# Substitutions in a minibinder designed against FAD-dependent thymidylate synthase

Target, FAD-dependent thymidylate synthase: MSKLDGLAILKNIELVARTCYKSEGKITEDGESAKRMCKMLVKRGHTAMLEFGGMIHVLIISNRGFTHELVRHRLCSYAQESTRYCDYTKDKHGNEITVIKPLWFSKEQVDFVTKDGFVIEDTSKEYFAWCEAMDAAEISYFRLRKFGVPAQIARGVLPIDIKTEINISTNPTQWRHIFKMRCSKAAHPQIRDIMLGILKDFREKIPIVFDNIEGL

Starting binder: MRVSQRRVAILRRYADGPGDRLDEDRRQFVYRMAKRALDYAREMTGDQDVIALAQRVIAAVEAR

Computed backbone of the complex, before any changes:
């Protein structure tokens, strides 16, 4: 989890809002006035003002399928680990690839995001089929590298489930929009699972600002 | 999750194992995985522990 100071976010929002209402004298240093102001803004749907809370930065570790969906959200800054420049033969990777096990291999995770979700047991033929594909991809990648194929070409055999890390930074108003779209049951379960977790953490650390999101 | 650790875990699970408790599809998957792991370990890594595990799995599957 990146830099997160919930009270400071609320105070930044209040400062701007109070300037607009010429009520700076109502600001309290304990943050209680900021909580009251943000509660009013959220309740009345004046959520554009929440932009003034500043940038909230999150580091997310998932697969490339997740990041392909995430980066479709505009008005965000992204920095993602690149497989083009990433050489899995280097010491930091240990001559092996790392994949993200899809959520449907965990009943706990499936139950978290769906009520009747598909679950793949770890001794099932479906699980073995997935494992075979991951195994073949690793072996093929390193054979290609041994044969002299450059990393940017050899990476073509790497699966969408390969682990990657992505930083996302945006303001509270845009985060609310992302949660509205991606915590919805219409969203792909994988991105929904991750976004529900982030929303929970935000609500615990940033009072009020992420309340009353439509459908949530 | 490291793919190599997953491969070793599967090999360990079935090294002493009775392939006769797996249906044919799963038995063939385990067999193919063991064959690939053996060839790869001999060719690329020289990992004697993986070689031994793969050989045990192959022998167990071929026995029945």
């Amino acid at each position: 989890m990146s830099k997160l100071d919930g009270l400071a976010i609320l105070k930044n929002i209040e400062l701007v809002a109070r300037t607009c209402y010429k009520s700076e004298g109502k600001i309290t240093e304990d943050g209680e006035s900021a909580k009251r102001m943000c509660k009013m803004l959220v309740k009345r749907g004046h959520t554009a003002m929440l932009e003034f809370g500043g940038m909230i930065h999150v580091l997310i570790i998932s697969n490339r399928g997740f990041t392909h969906e995430l980066v479709r959200h505009r008005l965000c800054s992204y920095a993602q680990e690149s497989t083009r420049y990433c050489d899995y033969t280097k010491d930091k990777h240990g001559n092996e690839i790392t994949v993200i096990k899809p959520l449907w291999f965990s009943k706990e995770q499936v139950d978290f995001v769906t009520k009747d979700g598909f679950v793949i047991e770890d001794t099932s033929k479906e699980y073995f089929a997935w494992c075979e594909a991951m195994d073949a991809a690793e072996i093929s990648y390193f054979r290609l590298r041994k044969f002299g194929v450059p990393a940017q070409i050899a990476r073509g055999v790497l699966p969408i489930d390969i682990k990657t890390e992505i930083n996302i930074s945006t303001n509270p108003t845009q985060w609310r929009h992302i949660f509205k779209m991606r915590c919805s049951k219409a969203a792909h379960p994988q991105i929904r699972d991750i976004m529900l977790g982030i929303l929970k953490d935000f609500r615990e650390k940033i009072p009020i600002v992420f309340d009353n999101i439509e459908g949530l | 999750m490291r793919v190599s650790q997953r491969r070793v875990a599967i090999l360990r699970r079935y090294a002493d194992g009775p392939g006769d408790r797996l249906d044919e599809d799963r038995r063939q998957f385990v067999y193919r995985m063991a064959k690939r792991a053996l060839d790869y370990a001999r060719e690329m890594t020289g990992d004697q522990d993986v070689i031994a595990l793969a050989q045990r799995v192959i022998a167990a599957v071929e026995a029945r």

All structures and binding outcomes described here were computed predictions, and none was tested experimentally.

Mutant 1. Pro18Leu replaced a binder loop residue that had no persistent contact with the target. The mutant ranked better than the starting binder and was carried forward. Leu18 rested against target Thr123, and binder Leu22 gained a contact with target Phe128 while binder Tyr14 lost one. The longer side chain and freer backbone may have let the loop settle onto this surface.

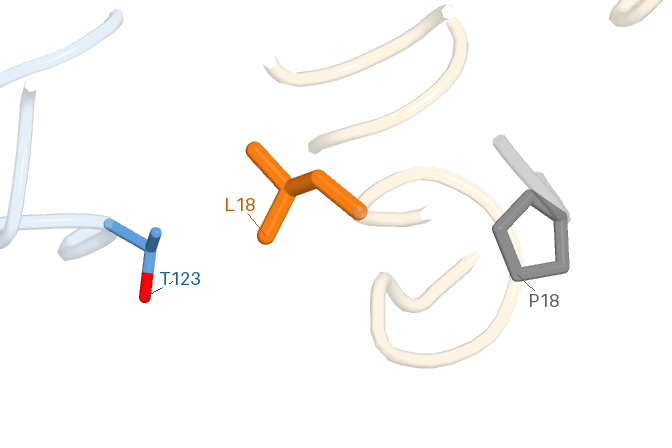
Pro18Leu near target Thr123, with the old binder overlaid on the new pose (old side chain gray, new one orange, target residues blue). Dashes in these pictures mark polar contacts in a single prediction; the text follows the consensus of the predictions, so the two can differ.

Mutant 2. Arg26Glu changed a residue in the binder's second helix that hydrogen-bonded to the backbone of target Thr123 and lay against Phe128 and the like-charged Lys125. Predicted binding was far weaker, and arginine was retained. Glu26 still touched target Lys125 and Phe128, but the hydrogen bond was gone. Glutamate's side chain cannot donate such a bond, a loss that probably outweighed any relief of charge repulsion.

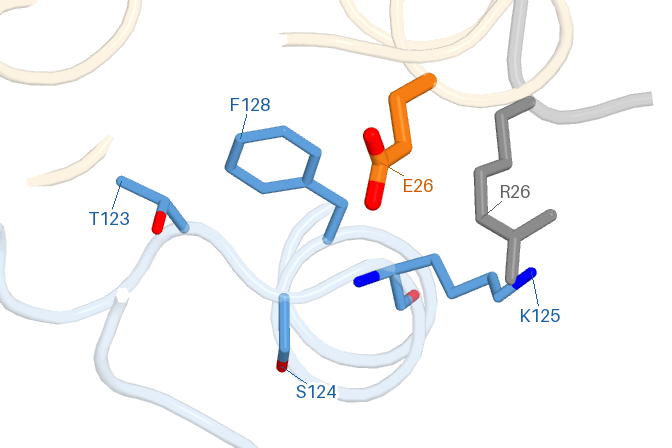
Arg26Glu beside target Thr123, Lys125 and Phe128.

Mutant 3. Ala9Ile+Phe29Ile altered two binder helices. Ala9, in the first, had touched target Phe118 and Ile120; Phe29, in the second, had touched target Phe128, Ala129 and Glu132. The result was a predicted gain, and both substitutions were kept. Ile9 only grazed the target, Ile29 stayed on target Phe128 and Glu132, and binder Met33 now reached target Glu132 and Asp135. The smaller residue at 29 may have let its helix sit closer, although neither substitution was tested alone.

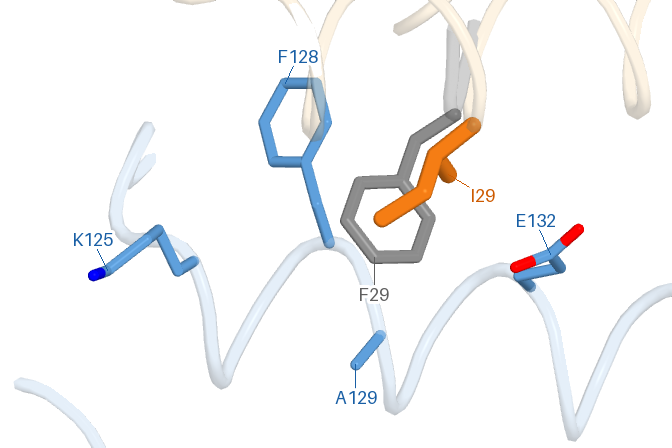
Phe29Ile beside target Phe128, Ala129 and Glu132.

Mutant 4. Arg13Lys+Arg32Pro replaced two binder arginines. Arg13 had touched target Ile120 and formed a salt bridge with Glu121, while Arg32 had paired with target Glu132. This mutant ranked far lower and was dropped. Neither new residue held a steady contact, so both salt bridges were lost. Proline may also have distorted the second helix, but these effects could not be separated.

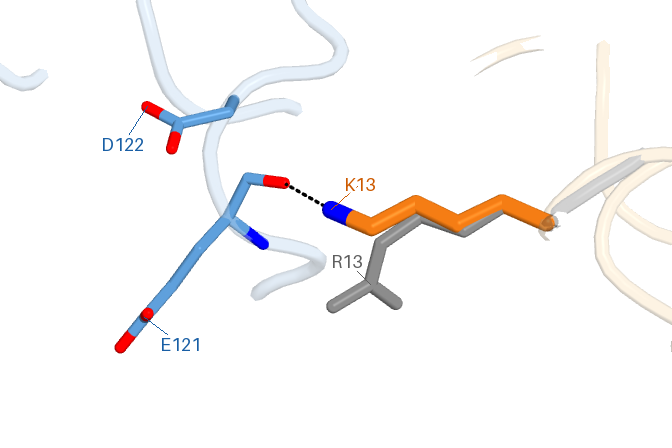
Arg13Lys near target Glu121 and Asp122, with the old binder overlaid on the new pose.

Mutant 5. In Arg2His+Ile9Val, the binder's loop residue Arg2 had formed a salt bridge with target Glu96, and Ile9 had brushed target Val119 and Glu121. Predicted affinity was essentially unchanged, and neither substitution was kept. His2 hydrogen-bonded to target Thr98, perhaps offsetting the lost salt bridge, while Val9 made no lasting contact.

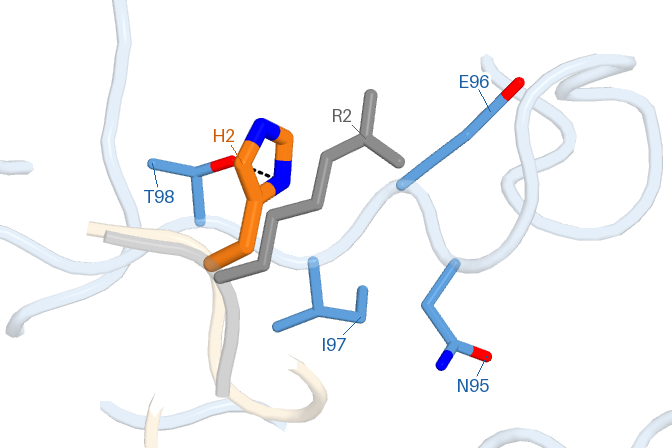
Arg2His beside target Glu96 and Thr98.

Mutant 6. Arg26Lys+Tyr40Phe varied the binder's second helix, where Arg26 had bonded to the target's Thr123 backbone and Tyr40 had rested on target Ile139 and Phe142. The mutant ranked level with the best design so far and was set aside. Lys26 preserved the hydrogen bond and added a salt bridge to target Glu108; Phe40 kept both hydrophobic partners and reached target Arg143. A positively charged donor and an aromatic ring apparently sufficed at these positions.

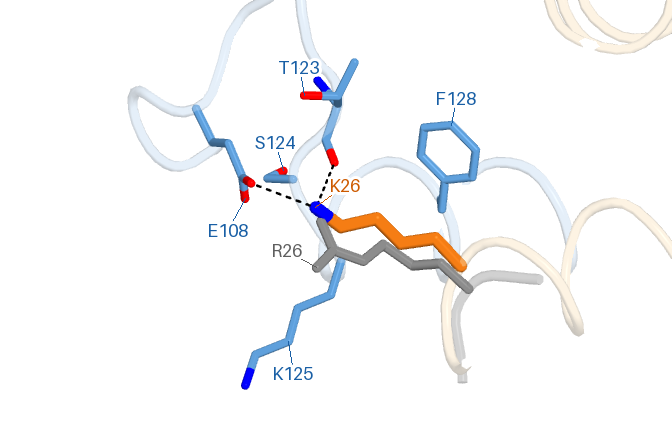
Arg26Lys beside target Glu108, Thr123, Lys125 and Phe128.

Mutant 7. Arg6Met+Arg13Ala changed the binder's first helix. Arg6 had hydrogen-bonded to target Tyr127 and touched Trp130 and Cys131, while Arg13 had contacted target Ile120 and paired with Glu121. Predicted affinity increased, making this the best design so far. Met6 lay against target Cys131 and Asp135, and Ala13 against target Phe112 and Ile120. Binder Arg12 and Asp16 gained contacts with target Thr114, and Asp16 also with target Phe112. Smaller, uncharged side chains may together have let the helix approach these largely hydrophobic surfaces.

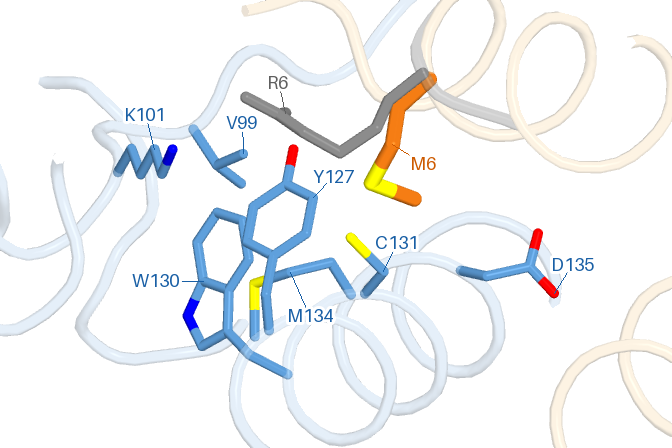
Arg6Met among target Tyr127, Trp130, Cys131 and Asp135.

Mutant 8. Ile10Val+Arg21His affected binder Ile10, which had contacted target Phe128 and Cys131, and the binder's loop residue Arg21, which had hydrogen-bonded to the backbone of target Asp111. The ranking scarcely moved, and the pair was not adopted. Val10 only skimmed target Ile120 and Phe128, and His21 had no steady partner. The contacts did not explain why these losses were tolerated.

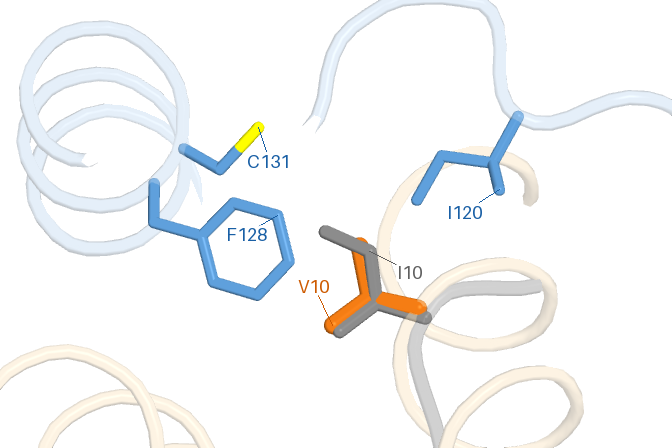
Ile10Val near target Ile120, Phe128 and Cys131.

Mutant 9. Ile9Leu+Asp39Glu replaced binder Ile9, by now resting on target Phe118 and Ile120, and binder Asp39, which barely reached target Arg143. Predicted binding was about as strong as before, and neither was retained. Leu9 kept only target Ile120, while the longer Glu39 formed a salt bridge with target Arg143. The effects may have cancelled, or both may have been small.

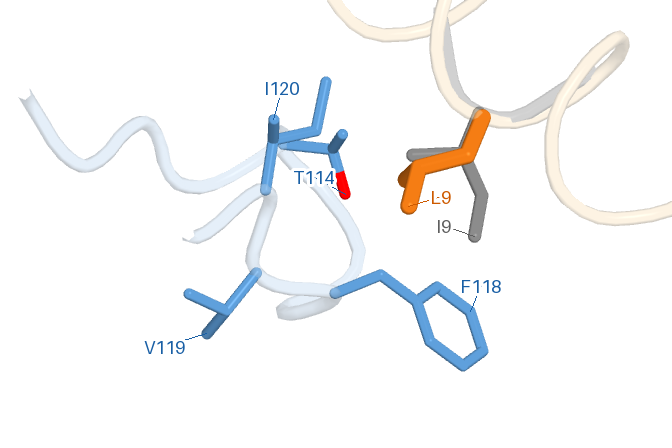
Ile9Leu near target Phe118 and Ile120.

Mutant 10. Ile9Met changed only the binder residue facing the target's strand residues Phe118 and Ile120. There was no clear predicted gain or loss, so isoleucine stayed. Met9 touched target Ile120 alone, suggesting that the Phe118 contact contributed little.

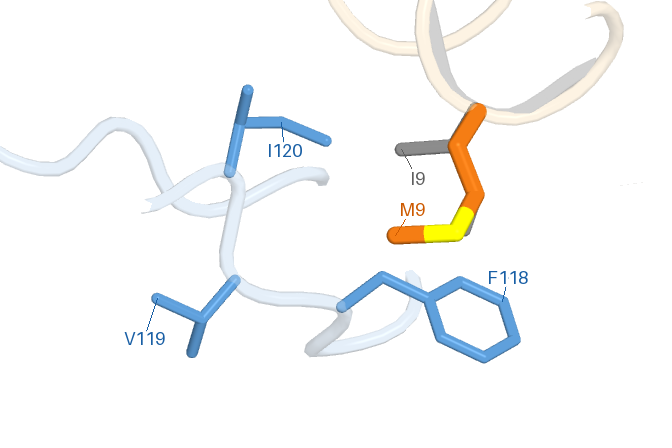
Ile9Met beside target Phe118, Val119 and Ile120.

Mutant 11. Ile9Ala+Arg27Asp shortened the same binder side chain over target Phe118 and Ile120, and reversed the charge of binder Arg27, which had no regular target partner. The mutant ranked about the same and was not kept. Ala9 made only glancing contacts with target Thr114 and Ile120, and Asp27 remained unengaged. Bulk at position 9 appeared dispensable in this background.

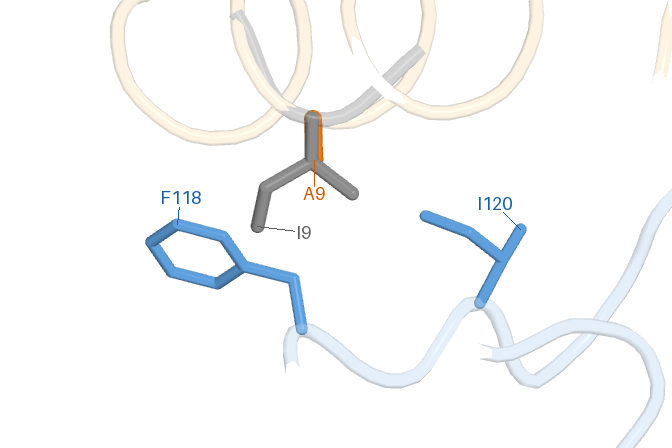
Ile9Ala near target Phe118 and Ile120.

Mutant 12. Met33Leu replaced a residue of the binder's second helix that lay against target Glu132 and Asp135. Predicted affinity held steady, and methionine was retained. Leu33 contacted only target Asp135, so the contact with Glu132 was probably not essential.

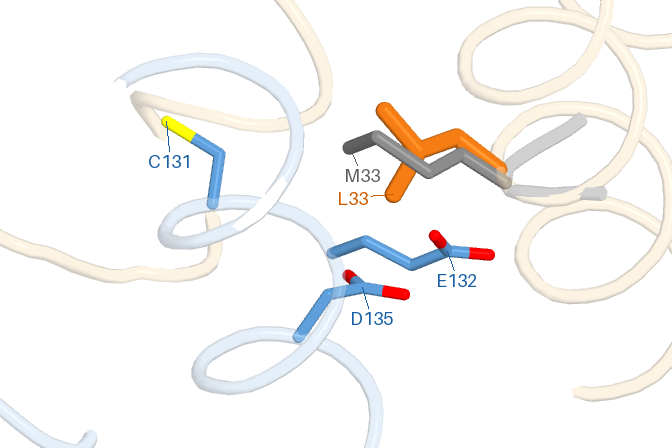
Met33Leu beside target Cys131, Glu132 and Asp135.

Mutant 13. Ala13Val+Ile29Ala enlarged the binder residue on target Phe112 and Ile120 and trimmed the one on target Phe128, Ala129 and Glu132. The pair ranked alongside the best design so far without replacing it. Val13 added a contact with target Thr114, whereas Ala29 merely brushed target Glu132. Extra packing at one site may have balanced its loss at the other, or both sites may be tolerant of size.

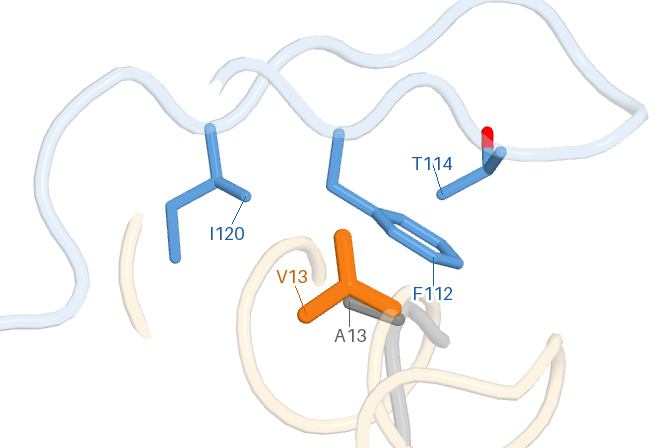
Ala13Val beside target Phe112, Thr114 and Ile120.

Mutant 14. In Met1Tyr+Ile29Lys, binder Met1 had shared a backbone hydrogen bond with target Val99 and nestled against Val99, Tyr127 and Trp130. Binder Ile29 had contacted target Phe128, Ala129 and Glu132. The mutant ranked worse and was discarded. Both new residues kept these partners, and Tyr1 also touched target Lys101 and hydrogen-bonded to Tyr127, but binder Met33 lost its contact with target Glu132. A charge beside nonpolar residues at 29, or a bulky ring at 1, could have caused the predicted loss.

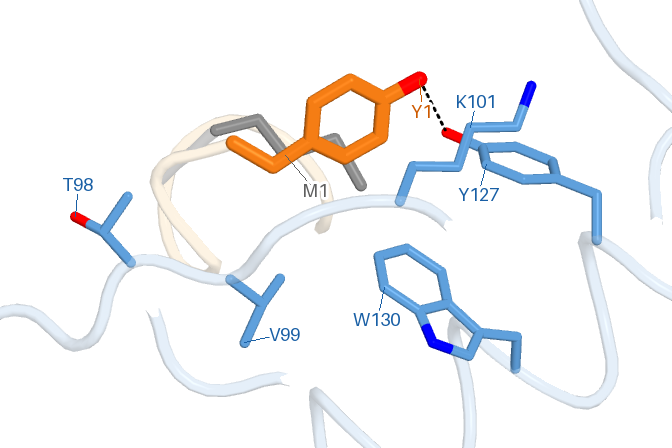
Met1Tyr among target Val99, Lys101, Tyr127 and Trp130.

Mutant 15. Arg7Lys+Arg12Gln altered the binder's first helix. Arg7 had formed salt bridges with target Asp135 and Glu138 and touched Ile139, while Arg12 had rested on target Thr114. Predicted binding changed little, and both arginines stayed. Lys7 kept only the bridge to target Asp135, and Gln12 still met target Thr114. One salt bridge at position 7 seemed sufficient.

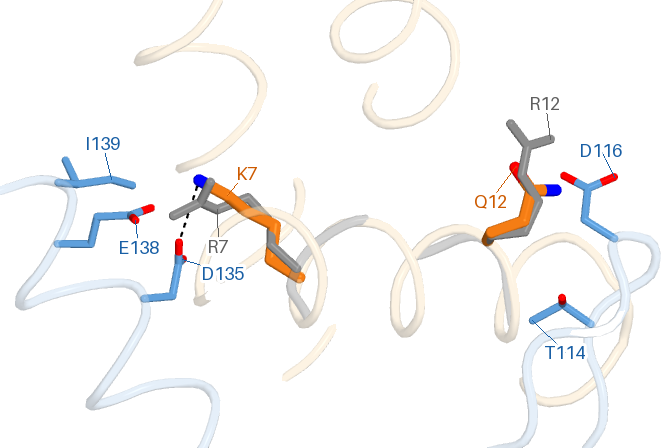
Arg7Lys+Arg12Gln near target Thr114, Asp135, Glu138 and Ile139.

The best design overall was mutant 7, which carried Arg6Met+Ala9Ile+Arg13Ala+Pro18Leu+Phe29Ile. It ranked far better than the starting binder, and its interface was predicted with confidence.

Final binder: MRVSQMRVIILRAYADGLGDRLDEDRRQIVYRMAKRALDYAREMTGDQDVIALAQRVIAAVEAR

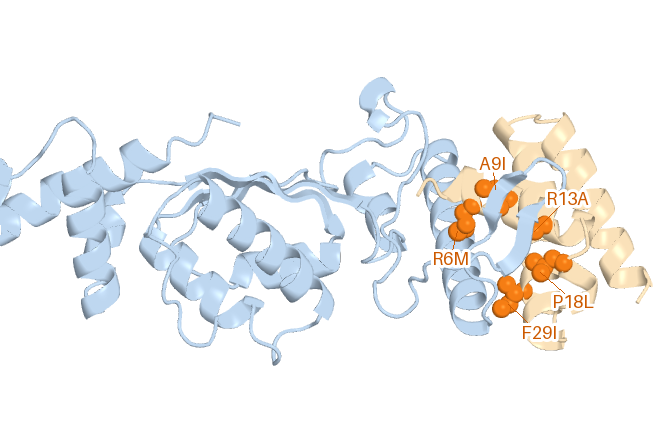
The final complex, with the target pale blue, the binder pale orange and side chains differing from the start as orange spheres.

The predictions favored a binder that surrounded target Phe128 with aliphatic side chains, at binder positions 10, 18, 22, 29 and 30; of these, only Leu18 gave a predicted gain on its own. Position 26 appeared to need a positively charged hydrogen-bond donor, arginine or lysine, for the target's Thr123 backbone. In the first helix, methionine at 6 together with a small nonpolar residue at 13, facing target Phe112 and Ile120, was preferred to two arginines. Position 9 accepted several nonpolar residues.

Elsewhere in the modelled interface, binder Met1 and Val3 paired with the backbone of target Val99 and Ile97. Positive residues at binder positions 7, 32 and 36 met the target's acidic Glu132, Asp135 and Glu138, and an aromatic ring at binder position 40 covered target Ile139 and Phe142, although none of these was varied alone. The predictions argued most strongly against glutamate at 26 and against combining lysine at 13 with a helix proline at 32, and also disfavored tyrosine at 1 combined with lysine at 29.